User: The target is a bacterial RES domain-containing protein: MPVAWRIVPPSRVADAFSGEGARLFGGRWNPVGVPVVYAAESKALAALEILVHVDDAELLGDYLCMPVSFDKRMLSVLGFEDLPGDWRDCPPPASTQGLGDRWVRGQSSVVLEVPSVLIPGESNYLINPRHPNFGKLRIGAPEPFEFDPRLLK
The starting minibinder is: DPIKRASIAEFQRFLDERIPPELARFLKRHLGRRFVKYAGLRDGLPPAEKRRRLARQTEVFQGMARRAAALYERGKFDRDFFLDALFY

Folding the sequences together gives this model.
């Protein structure tokens, strides 16, 4: 049973899996207006996704780490042949945002595995909160998560 | 670099002129400090390509700021919610 990880501040626990932040502000794999939940294949990758944006110790406050587990049949994997050539661009390109939009609207799976821009060979998981099978995901209890102070440069 | 400086100045002016002052301070801290870093610039880019990337970054960050301002004016802006969205 695959497990994905999402690190959130305590204030966001209640809606950590709503996709509302992505809907309001967009993300790499979704345009503005489309809710998508972003999770990582490991706690370490989830932590790194946050850490690359942190340049101030104030931002390394208390966090919580939340697991989500699901049947592997609920998972689709984005094929290399479907990966847009500019998928790593910053800011996130329309190509990857359009791909996620089509996946959400098409409801072909509740979870989509996509490559990490940060760590080659590792994956993030996209979760479609509008999918009829979203309720079959097993969202676990939040666990305390603290960034080691030595990670701040 | 005059191309980077012009783009940074444009974005900061946008925040000062279009965004409520308390929110503008927050956005300068989190978007302004990251503006160039997140534009995807590489050493040796031709000036035209550098301008295109910075223009796209301006568009993205101004859009984020406008949406944050709309929430803020309705009393619905959540600082942690915004940062969570920015970090992914």
How does it sit?

Reply: All structures and outcomes here are computed, not measured. The binder's helix 2 lies along the target's His53 to Leu59 stretch, while helix 3 reaches target Pro91, Leu24 and Phe25. Helix 4 covers target Gly21, Phe25 and Ile50, with polar links to Arg6 and Ser11.

User: What does Pro2Glu/Phe87Tyr do to the binder?

Reply: Pro2 has no stable target contact; Phe87 touches target Ile50, His53 and Val54. The variant ties with the start in silico. Tyr87 keeps those partners and Glu2 stays unengaged, so the added hydroxyl seems tolerated.

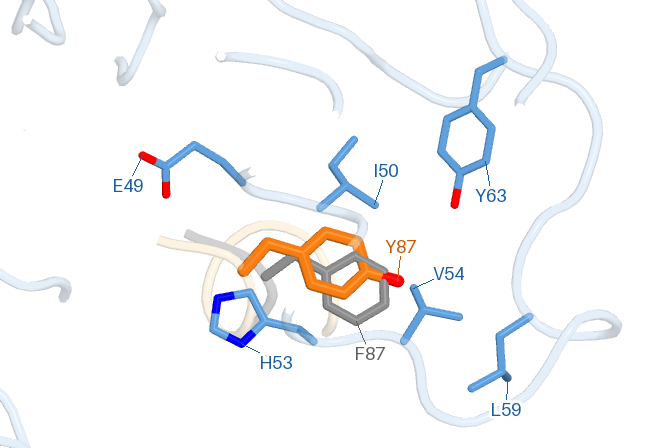
Phe87Tyr, with the old side chain gray, the new orange, and target residues including Ile50 and His53 blue. The close-ups each come from a single predicted structure, whose polar contacts are dashed; the text follows the consensus of the predictions, so the two can differ.

User: And Asp80Met/Ala85Leu?

Reply: Asp80 touches target Pro9 and hydrogen-bonds to Ser11; Ala85 rests against target Gly21 and Phe25. The score hardly moves. Met80 retains only Pro9 and Leu85 only Gly21; new helix 2 contacts may compensate.

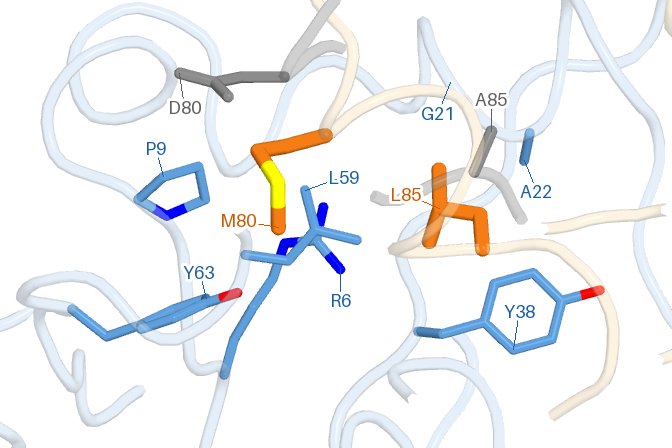
Asp80Met/Ala85Leu near target Pro9 and Gly21.

User: What about Ala68Tyr/Asp84Trp?

Reply: Ala68 grazes target Phe25, and Asp84 forms a salt bridge with target Arg6. The pair underperforms in silico. Tyr68 meets Phe25 and Trp84 lies against target Pro9 and Arg12, perhaps poor compensation for the lost charge pair, though neither substitution is isolated.

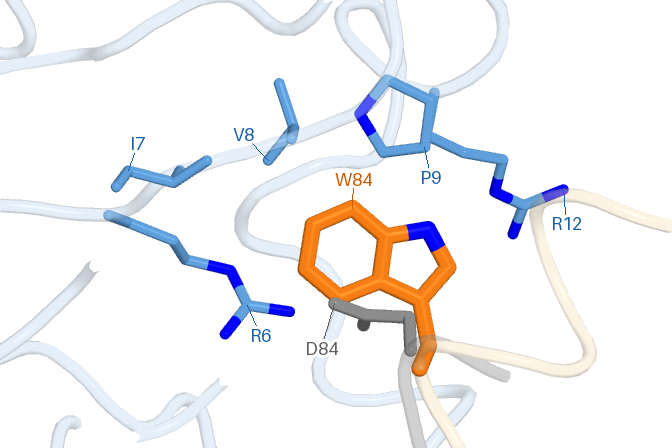
Asp84Trp near target Arg6, Pro9 and Arg12.

User: How does Phe81Ile/Ala85Phe fare?

Reply: Phe81 spans target Arg12, Glu20, Gly21, Leu24 and Phe25, sharing Gly21 and Phe25 with binder Ala85. This variant is predicted to stabilize the complex and becomes the current lead. Ile81 keeps Arg12 and Glu20, while Phe85 covers Gly21 and Phe25. The redistributed bulk may fit better.

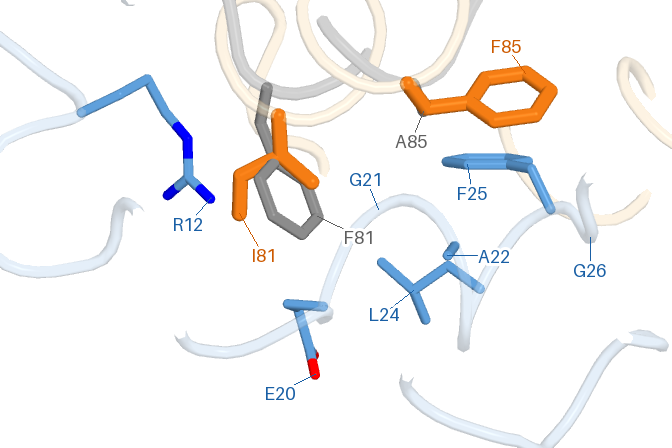
Phe81Ile/Ala85Phe near target Arg12, Glu20, Gly21 and Phe25.

User: What happens with Arg67Leu?

Reply: Arg67 hydrogen-bonds to the target's Leu24 backbone and touches Val32. Leucine is far inferior by the score. No reliable pose emerges, so new contacts are unknown, but leucine's side chain cannot donate that bond.

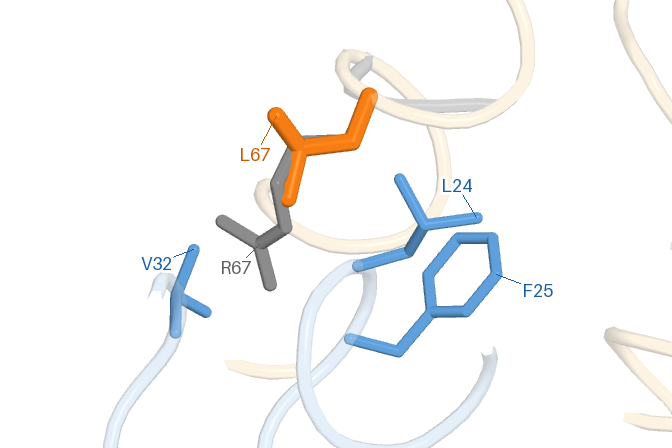
Arg67Leu near target Leu24, Phe25 and Val32.

User: And Lys76Glu?

Reply: Lys76 sits in a binder loop without lasting target contact. The variant outperforms the current lead in silico and replaces it. Glu76 is also unengaged, but binder Tyr38 shifts from target His53 to Cys90 and Pro91. The charge reversal may act indirectly; no contact of its own explains the gain.

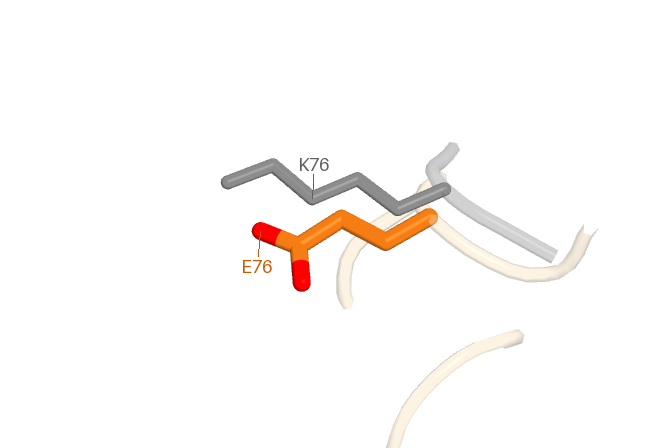
Lys76Glu, with no target residue close enough to draw.

User: What comes of Leu41Ile/Ala68Tyr?

Reply: Leu41 touches target Cys90, and Ala68 target Phe25. Together the substitutions are predicted to destabilize the complex. Both partners are kept, but binder Phe82 loses Phe25 and binder Phe87 loses target Ile50 and Val54. Added bulk or altered branching may displace helix 4.

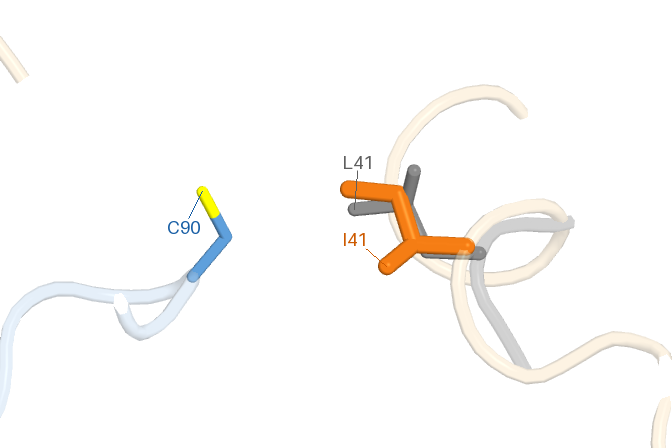
Leu41Ile beside target Cys90.

User: How about Tyr38Ile?

Reply: The binder's Tyr38, on helix 2, lies against target Cys90 and Pro91. Isoleucine underperforms in silico. It keeps only Cys90, and binder Leu41, Arg42 and Arg53 lose their hold on target Asp89 and Cys90, suggesting that the ring braces this patch.

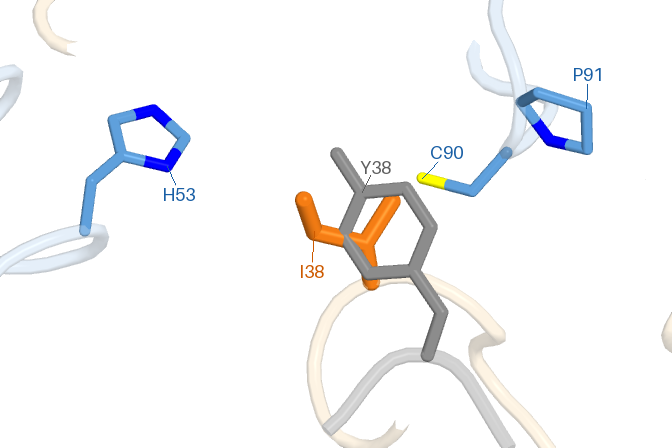
Tyr38Ile near target His53, Cys90 and Pro91.

User: What does Asp80Gln do?

Reply: Asp80 now hydrogen-bonds to target Ser11 and touches Arg12. Glutamine is predicted to destabilize the complex greatly. It retains Arg12 but loses the bond and the negative charge. That may matter, yet methionine was tolerated alongside Ala85Leu, so the cost seems to depend on context.

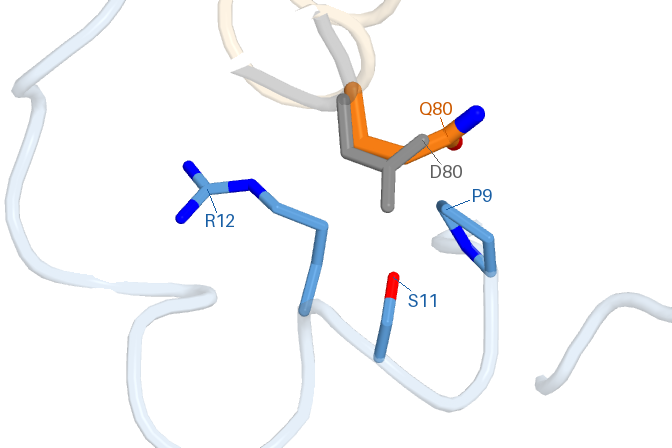
Asp80Gln near target Pro9, Ser11 and Arg12.

User: And Arg34Lys/Ala68Val?

Reply: Arg34 leans on and hydrogen-bonds to target His53; Ala68 meets target Phe25. The variant is level with the current lead by the score and is not kept. Lys34 preserves the bond and Val68 the Phe25 contact, plausibly because both changes are modest.

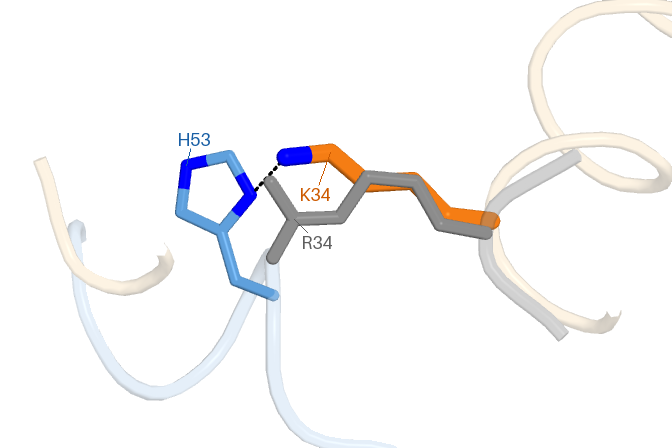
Arg34Lys beside target His53.

User: What does Arg67Leu do with Glu76 present?

Reply: Here Arg67 rests on target Phe25 and Val32. The variant underperforms by a wide margin in silico. Leu67 reaches only Phe25, and binder Tyr38 and Leu41 lose target Pro91 and Cys90. Arginine's length or charge may help seat the whole binder.

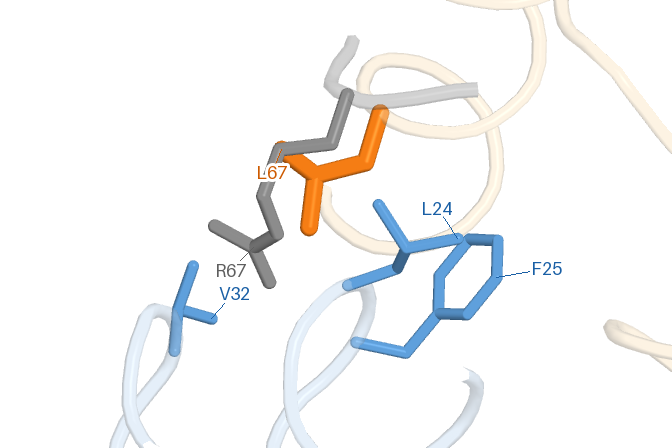
Arg67Leu with target Leu24, Phe25 and Val32.

User: And combined, as Arg67Leu/Asp80Thr?

Reply: Arg67 starts on target Phe25 and Val32, Asp80 on target Ser11 and Arg12. By the score, this pair is far inferior. Leu67 keeps both partners, while Thr80 loses the Ser11 bond. Either substitution could be responsible; nonpolar contact at 67 apparently does not suffice.

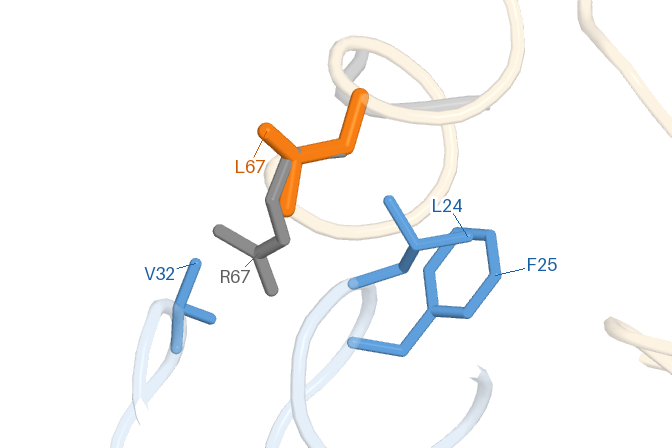
Arg67Leu in the paired variant, near target Phe25 and Val32.

User: What about Phe87Asn?

Reply: Phe87 nestles against target Ile50, Val54 and Tyr63. Predicted stability is essentially unchanged, and the current lead stays. Asn87 touches only Ile50, so a large ring seems dispensable here.

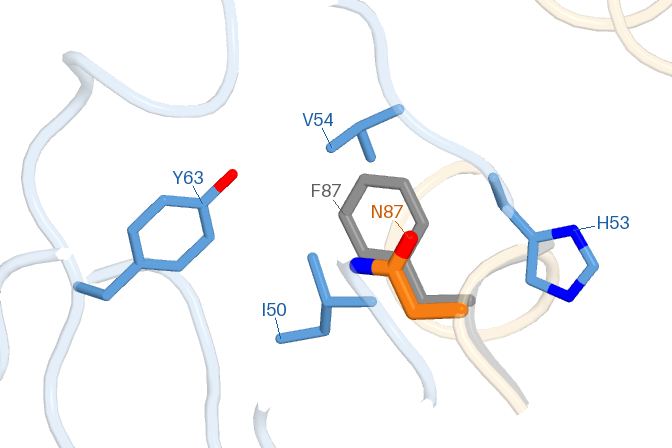
Phe87Asn near target Ile50, Val54 and Tyr63.

User: How does Tyr38Leu compare?

Reply: It replaces the ring lying on target Cys90 and Pro91. The result is inferior to the current lead by the score. Leu38 turns to target His53, and binder Leu41, Arg42 and Arg53 release the target loop. As with isoleucine, a smaller aliphatic group probably lacks the needed reach.

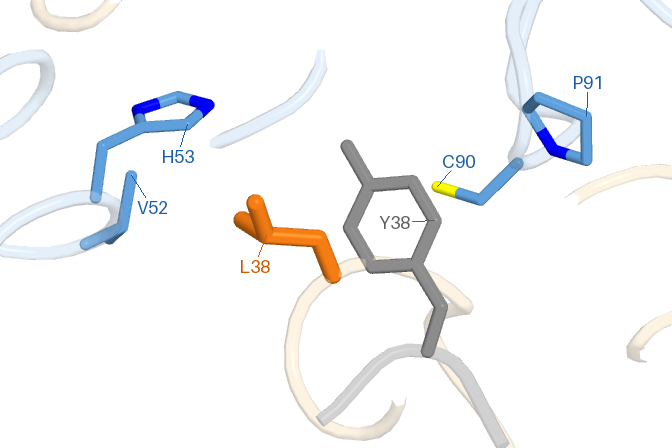
Tyr38Leu near target His53, Cys90 and Pro91.

User: And Lys37Arg?

Reply: Lys37, on helix 2, only brushes target Val52, His53 and Asp55. Arginine performs comparably in silico and is not carried forward. It gains a salt bridge to Asp55, perhaps offset by the cost of shedding water.

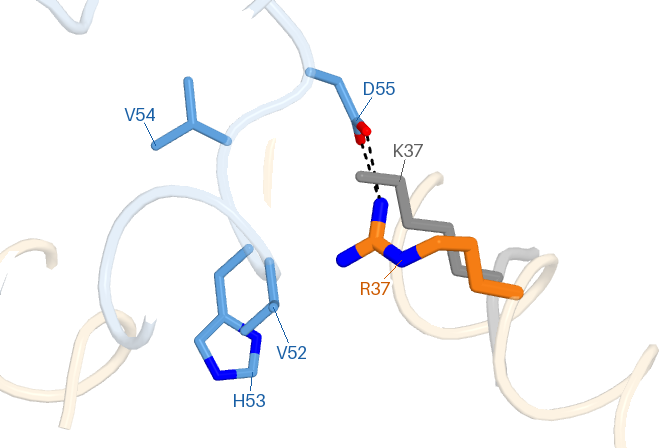
Lys37Arg near target Val52, His53 and Asp55.

User: What happens with Lys37Phe/Asp84Trp?

Reply: Lys37 skims that same stretch, while Asp84 pairs with target Arg6 and Arg12. The variant is predicted to destabilize the complex. Phe37 finds no lasting partner; Trp84 spreads over target Arg6 through Pro9 and Ile50. Both Trp84 variants suggest that packing replaces salt bridges poorly here, although each carries another substitution.

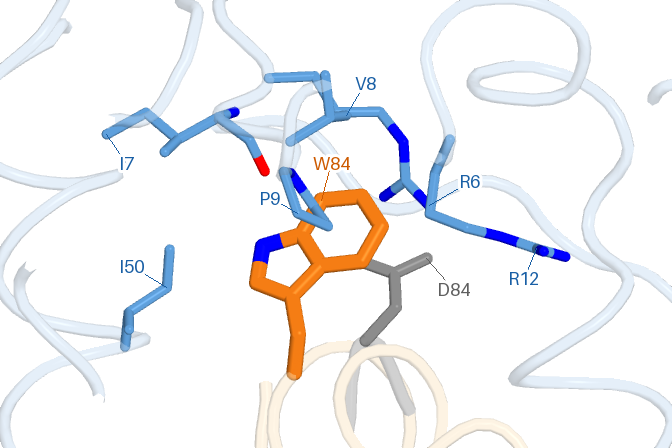
Asp84Trp near target Arg6, Pro9, Arg12 and Ile50.

User: How about Arg34Ile/Phe85Ala?

Reply: Arg34 hydrogen-bonds to target His53, and Phe85 covers target Gly21, Phe25 and Gly26. This variant is superior by the score and becomes the current lead. Ile34 rests on His53, which now hydrogen-bonds to binder Tyr38. Ala85 keeps Gly21 and Phe25, and binder Arg79 gains a salt bridge to target Glu58. Smaller side chains may let the helices settle, but neither substitution can take sole credit.

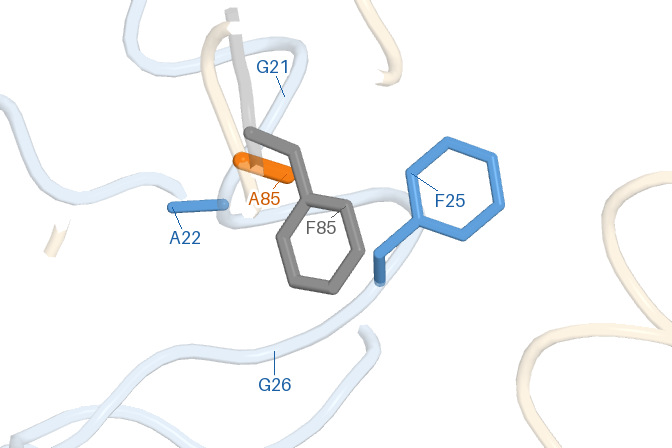
Phe85Ala near target Gly21, Phe25 and Gly26.

User: Which design is best overall?

Reply: The one carrying Arg34Ile/Lys76Glu/Phe81Ile, with position 85 back at alanine. It far outperforms the start in silico, with a confidently predicted interface.

Its sequence is: DPIKRASIAEFQRFLDERIPPELARFLKRHLGRIFVKYAGLRDGLPPAEKRRRLARQTEVFQGMARRAAALYERGEFDRDIFLDALFY

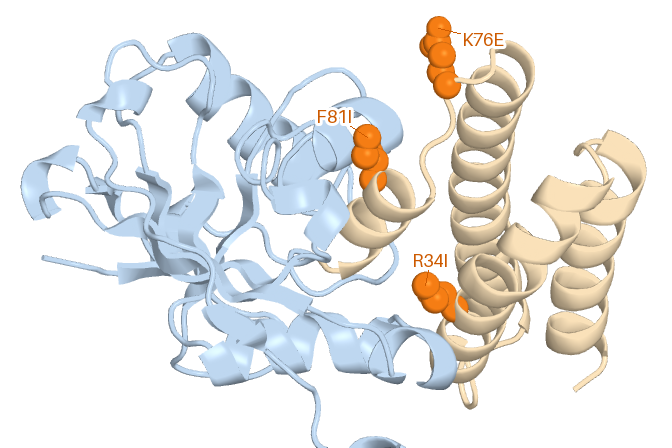
The final complex, target pale blue and binder pale orange, with side chains that differ from the start as orange spheres.

User: What does this target want from a binder?

Reply: The predictions favor arginine at binder position 67, reaching across target Phe25 and Val32 to the Leu24 backbone, and tyrosine at 38, spanning target His53, Cys90 and Pro91. They favor aspartate at 80, and probably 84, facing the target's polar, positively charged patch of Arg6, Ser11 and Arg12. Glutamate helps at 76 without touching the target. Isoleucines at 34 and 81 with alanine at 85 supply compact nonpolar packing, though that evidence comes from paired substitutions.

Binder position 87 tolerates tyrosine or asparagine, and 37 accepts arginine. The predictions argue against leucine at 67, leucine or isoleucine at 38, glutamine at 80 and, less certainly, threonine at 80, tyrosine at 68 and tryptophan at 84.